Q: What is the starting design, and how does it sit on its target?

A: The target is a cytosol aminopeptidase domain-containing protein from Gammaproteobacteria, possibly just one domain of it: MKLKKNVIGILACAENMPGSQASRPGDVVTTMSGITVEILNTDAEGRLVLCDALTYSKKFKPKYVIDIATLTGACLVGLGKYPSGLFSKSDKISKLIEKSSERTGDRVWRLPLYDDYFDEIKTNFADIQNIGGRYGGAITAAAFLAKFTEGLEWAHLDIAGTAWDEGANKGSTGRPVSLLIDFVRSN

The starting design is an 89-residue minibinder: DDDDLELEVKNGMLEFSIGDDDDDDDVEVQHILIPDGETILIIFTSDDLAPDDKAKALKEAAKLLLEIAKRAKEADDDITFKIEVRAFN

Backbone model:
Amino acid sequence: MKLKKNVIGILACAENMPGSQASRPGDVVTTMSGITVEILNTDAEGRLVLCDALTYSKKFKPKYVIDIATLTGACLVGLGKYPSGLFSKSDKISKLIEKSSERTGDRVWRLPLYDDYFDEIKTNFADIQNIGGRYGGAITAAAFLAKFTEGLEWAHLDIAGTAWDEGANKGSTGRPVSLLIDFVRSN
Amino acid sequence: DDDDLELEVKNGMLEFSIGDDDDDDDVEVQHILIPDGETILIIFTSDDLAPDDKAKALKEAAKLLLEIAKRAKEADDDITFKIEVRAFN
């Protein structure tokens, strides 16, 4: 019997779309998973939405989870506009994504998730805080997300540098559509 | 085509539709049941780098998901692709 291949796309957004603030700096919030988060920067709300989406995803018992976000300016500063940032605890899904990247020309570059970056999001006031220190913000953002991925084969694509073109070609690039289609077809 | 995309919140979930307009049922948003077989989950969020135009950025992310769904089904009829739009706190 041939197994069905299911793809579920989740568009994750904040509940209060028209600009109402839900939290303040110094607040501690309880996420969907029960993990508590100290809010040190209210402008980093995308990762708070995404952490709950990752928790929600577990009910589908997925083989693979890929989240995609224009998540950090630090990713743009560090990698520029050509490759997307790739983050994962798993070499397996990372290599699959890198293979799809190579086949499509939709470039990624894998960045580390050392324990040092997880140490940067520790706090005495909650289980974790929503930002790390001054440097390595793309990696500490991914470390934050990783705390919500227990039991998942998960990867994160930070497309902050690759989602948009500036100047004469201003507009959406359509990345990483070709990479994701190749990944879905191959896996 | 792109001008037909509508977004709204129902029961704590953001829903969208694609169609000729308004109150026509040509395209339906469905709440996803847990499927048989192997599942790949793709999650987009639109929030962090377009703060002054969050609705437009969300609409662009929705277009990317729909493009992936369309092209994946064209490439392989055995792929079931469903999209859920969901608000999180």

Its third and fourth strands pair with the target's backbone along Lys4 to Glu15, and the third also pairs along Lys63 to Ile68. Its helix lies against target Val177 to Arg185. All structures here are predicted, and binding outcomes are computed from their interfaces, not measured.

Q: Binder Ile83, in the fourth strand, only grazes target Gly9. Is Ile83Lys predicted to bind more strongly?

A: No, more weakly. Lysine grazes the same glycine, so its contacts don't explain the loss.

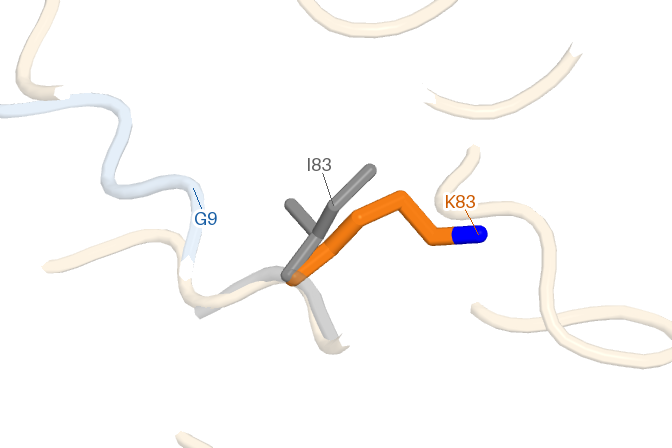
Ile83Lys near target Gly9, with the old side chain gray, the new one orange and target residues blue. In every panel, a dashed line is a polar contact in that particular model; some don't hold up in repeat predictions, and the text doesn't count them.

Q: Loop residue Leu49 rests on target Thr70. Does Leu49Lys lose or gain predicted affinity?

A: It gains, and becomes the parent sequence. Lysine lies against target Thr72 instead; a flexible, charged side chain may suit this polar spot better.

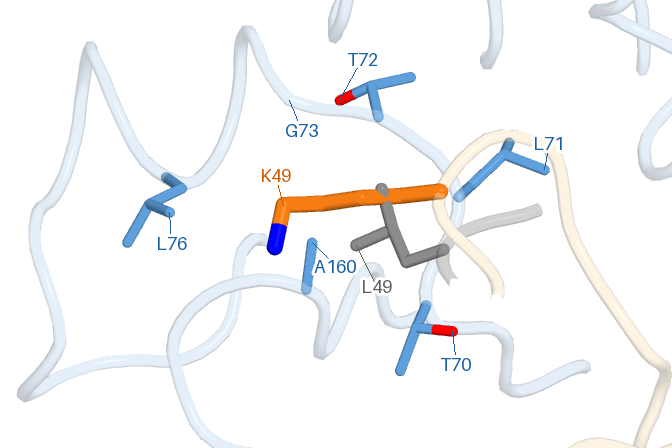
Leu49Lys beside target Thr70, Leu71 and Thr72.

Q: Loop residue Ile34 brushes target Lys59. How does modelled binding shift, if at all, with Ile34Ser?

A: It hardly shifts, so the parent stays. Serine touches target Lys4 and makes a backbone hydrogen bond to Asn6, to no evident benefit.

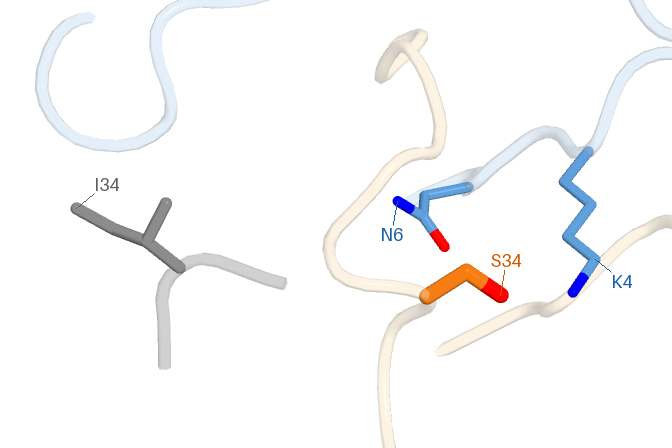
Ile34Ser near target Lys4 and Asn6, with the old binder overlaid on the new pose.

Q: Arg86, in the fourth strand, pairs with target Leu11 and Cys13 and leans on Tyr56. Is Arg86Leu a stronger binder in the predictions?

A: No, a weaker one. Leucine keeps those contacts and adds target Ile10. The cause is unclear, though binder Asp78 loses a salt bridge to target Lys2.

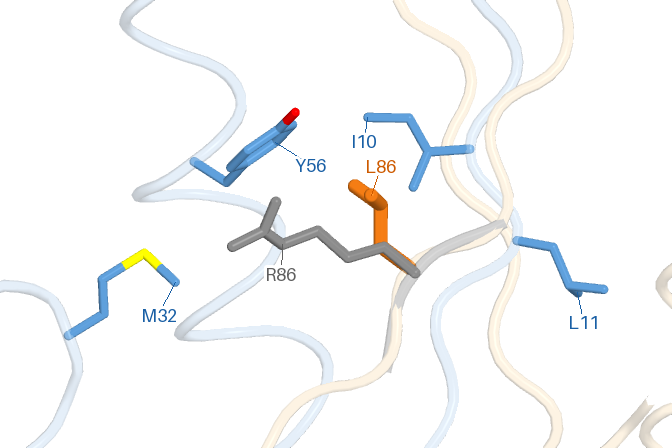
Arg86Leu with target Ile10, Leu11 and Tyr56.

Q: In the helix, Lys54 has no steady contact and Glu67 touches target Val177; strand residue Glu84 hydrogen-bonds to target Tyr56. Does Lys54Ala/Glu67Lys/Glu84Leu lose or gain computed affinity?

A: It loses. The helix contacts stay the same, while Leu84 trades Tyr56 for target Ile8, Ile10 and Phe60. The missing hydrogen bond may matter, but no mutation is isolated.

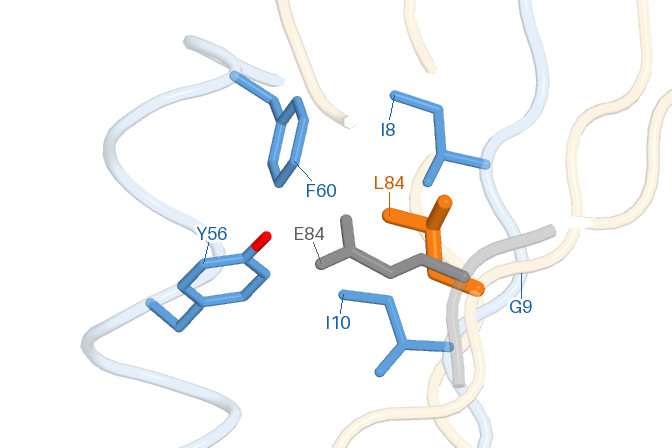
Glu84Leu among target Ile8, Ile10, Tyr56 and Phe60.

Q: Phe88 ends the fourth strand among target Ala12, Met32, Val49, Asp52, Ala53 and Tyr56. How does predicted binding shift with Phe88Met?

A: Downward. Methionine keeps all but Met32, and probably fills this pocket less fully than the broad ring.

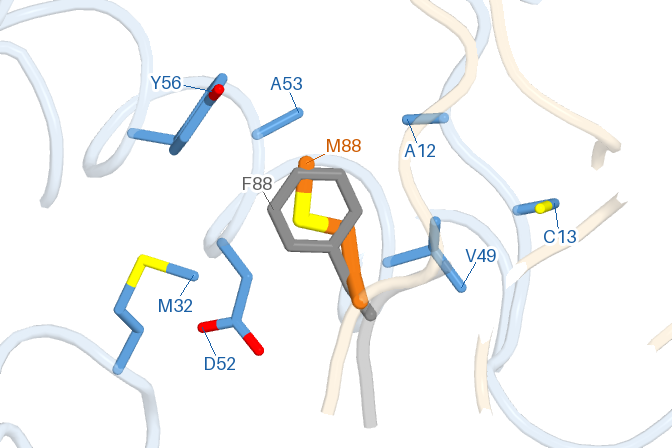
Phe88Met among target Met32, Val49, Ala53 and Tyr56.

Q: Ile34 brushes target Lys59, third-strand Ile42 touches Val7 and Leu180, and loop residue Ala50 has no steady partner. Is Ile34Ser/Ile42Phe/Ala50Asp expected to bind more strongly?

A: No, about as well, and it isn't kept. Phe42 additionally reaches target Ile66, Ile68 and Val184, Ser34 again meets Lys4 and Asn6, and Asp50 stays free. Any gain may be offset elsewhere.

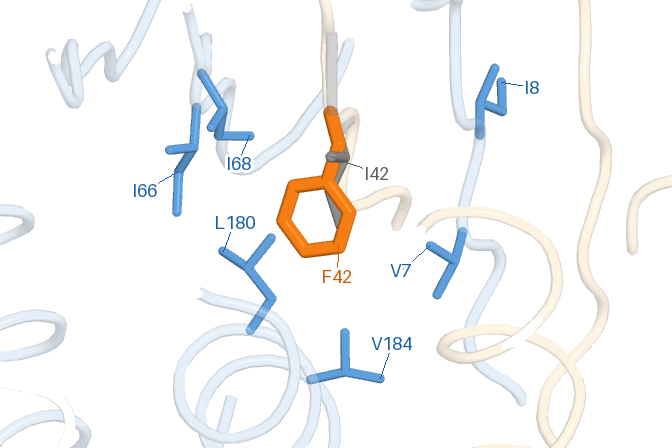
Ile42Phe with target Val7, Ile66, Ile68, Leu180 and Val184.

Q: Loop residue Leu33 skims target Phe60, helix residue Ala62 skims Leu11, and Glu84 bonds to Tyr56. Does Leu33Glu/Ala62Ser/Glu84Ser lose or gain modelled affinity?

A: It loses. Glu33 has no steady contact, Ser62 still skims Leu11, and Ser84 keeps only backbone pairing. Both replacements of Glu84 forfeit Tyr56, a suggestive pattern, though each has companions.

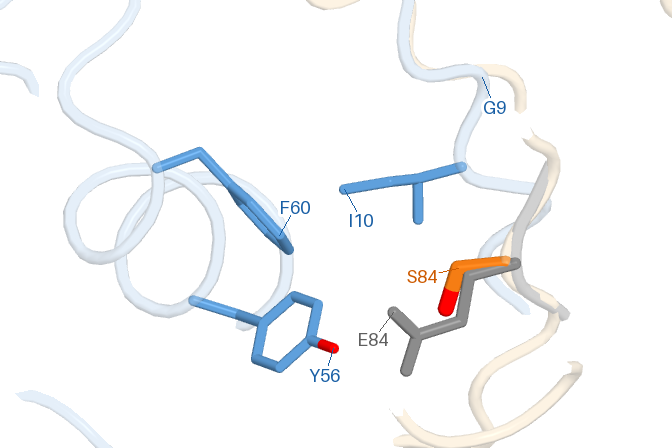
Glu84Ser near target Ile10, Tyr56 and Phe60.

Q: Second-strand Phe16 has no steady contact. In the third strand, Thr39 touches target Ile8 and pairs with Lys63, and Phe44 rests on Ile68 and Leu180. How does computed binding shift with Phe16Ile/Thr39Val/Phe44Met?

A: Downward, and the pose moves. Ile16 meets target Leu11, Val39 pairs with Asn6 and Ile8, and Met44 turns to Val49 and Leu50. The strand appears to slip out of register, which may explain the loss.

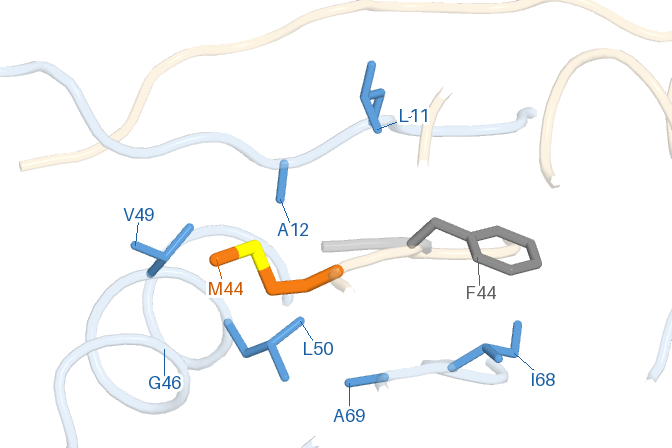
Phe44Met with target Val49, Leu50, Ile68 and Ala69.

Q: Loop residue Asp48 hydrogen-bonds to target Gly46, helix residue Leu64 touches Gly174 and Val177, and strand residue Ala87 grazes Cys13. Is Asp48Lys/Leu64Lys/Ala87Val predicted to be stronger?

A: Yes, and it is the new parent sequence. Lys64 keeps target Val177 and hydrogen-bonds to Arg175's backbone, Val87 meets Glu15, and Lys48 just brushes Thr70. Binder Lys49 forms a salt bridge with target Asp43, perhaps helped by losing its acidic neighbour. The credit can't be divided.

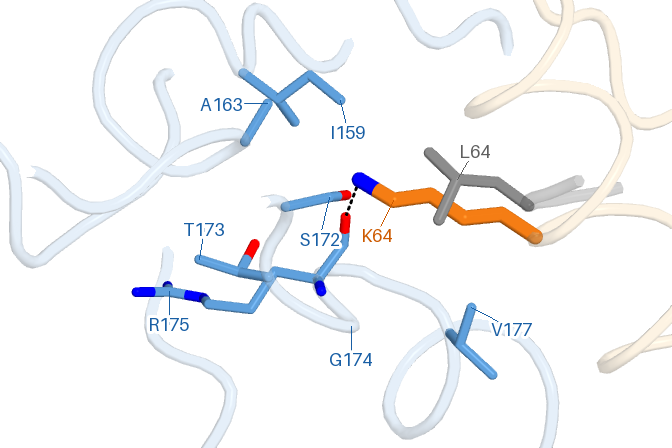
Leu64Lys beside target Gly174, Arg175 and Val177.

Q: Lys82, in the fourth strand, pairs with target Val7 and Gly9. Does Lys82Val lose or gain predicted affinity?

A: Neither, so lysine stays. Valine makes the same backbone bonds, suggesting the side chain matters little.

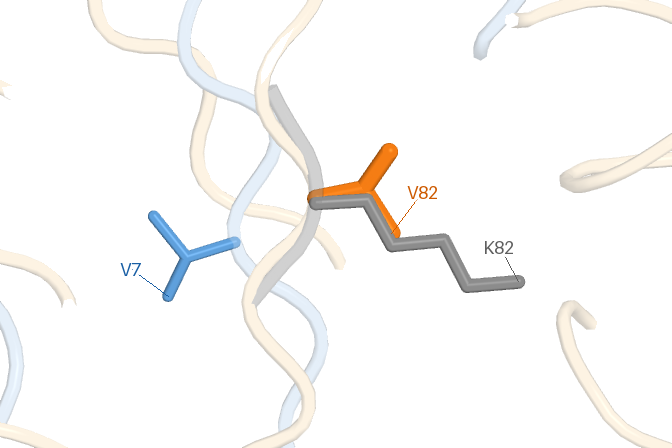
Lys82Val next to target Val7.

Q: Third-strand Leu41 pairs with target Tyr64 and Ile66 and nestles among Ile8, Ile10, Ser57, Phe60 and Val65. Ile42 touches target Val7, and Lys82 pairs with it. How does modelled binding shift with Leu41Pro/Ile42Phe/Lys82Val?

A: Sharply downward, and no reliable pose emerges. Proline lacks the amide hydrogen that strand pairing needs, making it the likeliest cause, since the other mutations appear in neutral variants.

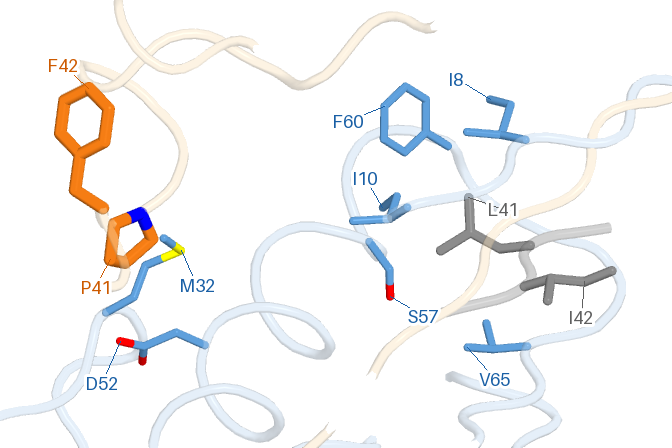
Leu41Pro and Ile42Phe overlaid on the earlier pose, near target Ile8, Ile10, Phe60 and Val65.

Q: Ile42 touches target Val7, helix residue Ala72 skims Val184, and loop residue Asp78 skims Lys2 and Lys5. Is Ile42Phe/Ala72Leu/Asp78Ser a stronger binder by prediction?

A: Yes, and it becomes the parent sequence. Phe42 adds target Ile66, Leu180 and Val184, Leu72 covers Ile181, Val184 and Arg185, and Ser78 stays marginal. The larger side chains plausibly fill this hydrophobic patch together, though neither is tested alone.

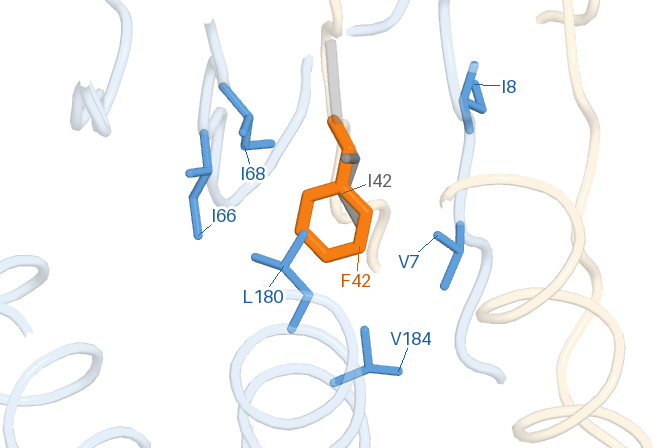
Ile42Phe against target Val7, Ile66, Leu180 and Val184.

Q: Leu41 pairs with target Tyr64 and Ile66, helix residue Ala75 touches Arg185, and Phe88 occupies the pocket by Met32. Does Leu41Pro/Ala75Leu/Phe88Met lose or gain computed affinity?

A: It loses heavily. Pro41 gives up pairing with target Tyr64 and contact with Ile8, Ile10 and Phe60. Met88 drops Met32 and Glu15, while Leu75 still touches Arg185. Proline probably compounds methionine's cost.

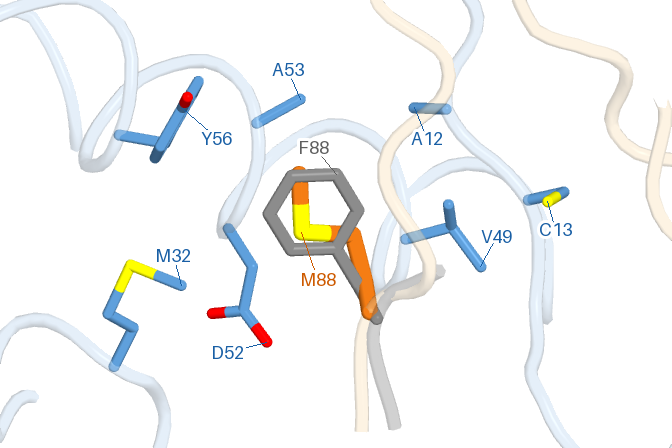
Phe88Met near target Cys13, Met32 and Tyr56.

Q: In the third strand, Thr45 hydrogen-bonds to target Ala12 and Ser46 grazes Gly46 and Thr70; helix residue Ala61 grazes Leu11. How does predicted binding shift with Thr45Val/Ser46Ala/Ala61Tyr?

A: Hardly at all, so the parent stands. Val45 lacks the hydroxyl bond but touches target Val49 and Leu50, Ala46 pairs with Ala12, and Tyr61 rests on Leu11 and bonds to Thr70. These exchanges may cancel.

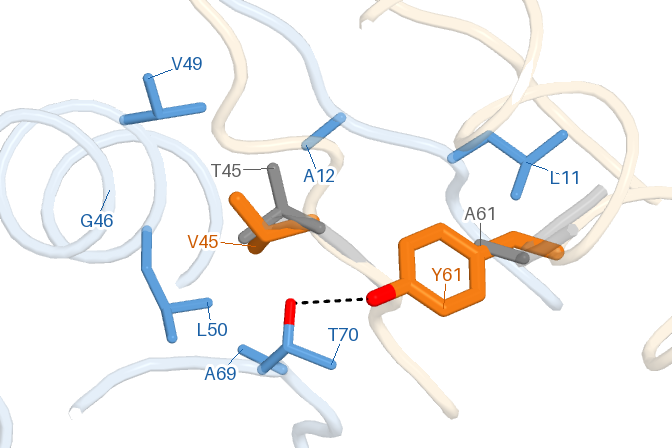
Thr45Val and Ala61Tyr with target Leu11, Ala12, Leu50 and Thr70.

Q: Phe44 rests on target Ile68 and Leu180, loop residue Asp47 bonds to Glu45 and Gly46, and fourth-strand Thr80 pairs with Lys5 and Val7. Is Phe44Met/Asp47Ser/Thr80Asn predicted to be stronger?

A: No, about equal, and it isn't kept. Met44 loses target Leu180, Ser47 bonds to Thr70 instead, and Asn80 adds a bond to Asn6. The register holds, so Met44 evidently needn't cause slippage.

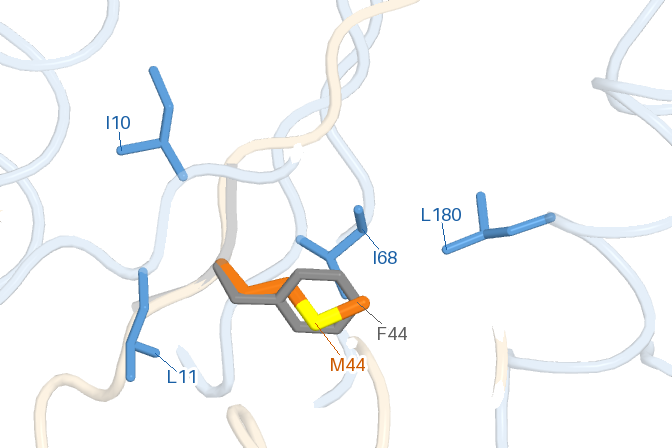
Phe44Met with target Ile10, Ile68 and Leu180.

Q: Which design comes out best?

A: The one carrying Ile42Phe/Asp48Lys/Leu49Lys/Leu64Lys/Ala72Leu/Asp78Ser/Ala87Val, predicted to bind far better than the start, with a confidently modelled interface: DDDDLELEVKNGMLEFSIGDDDDDDDVEVQHILIPDGETILFIFTSDKKAPDDKAKALKEAAKKLLEIAKRLKEADDSITFKIEVRVFN

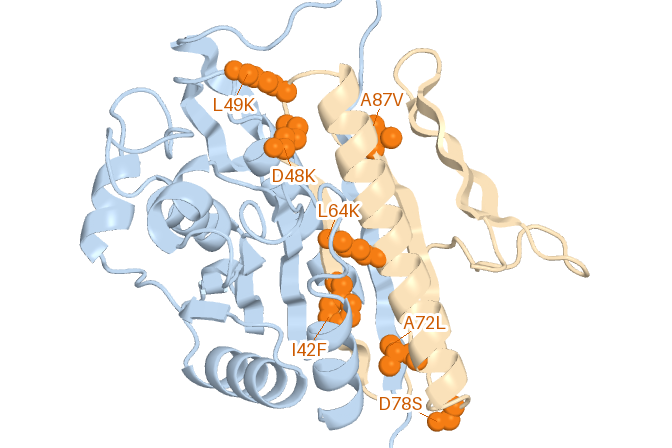
The final complex, with the target pale blue, the binder pale orange and mutated side chains as orange spheres.

Q: What does this target want from a binder?

A: The predictions favor unbroken backbone pairing along binder positions 38 to 45 and 80 to 88, with hydrophobic side chains at 41 to 44 and phenylalanine at 88. Phe42 and Leu72 appear to suit the patch around target Val184. At the polar edges, they favor Lys49 near target Asp43 and, tentatively, Lys64 by the backbone of target Arg175. Arg86 and probably Glu84 are worth keeping against target Tyr56, while 34 and 82 seem tolerant. The predictions argue against Lys83, Leu86, Met88, a slipped strand register and, above all, proline at 41.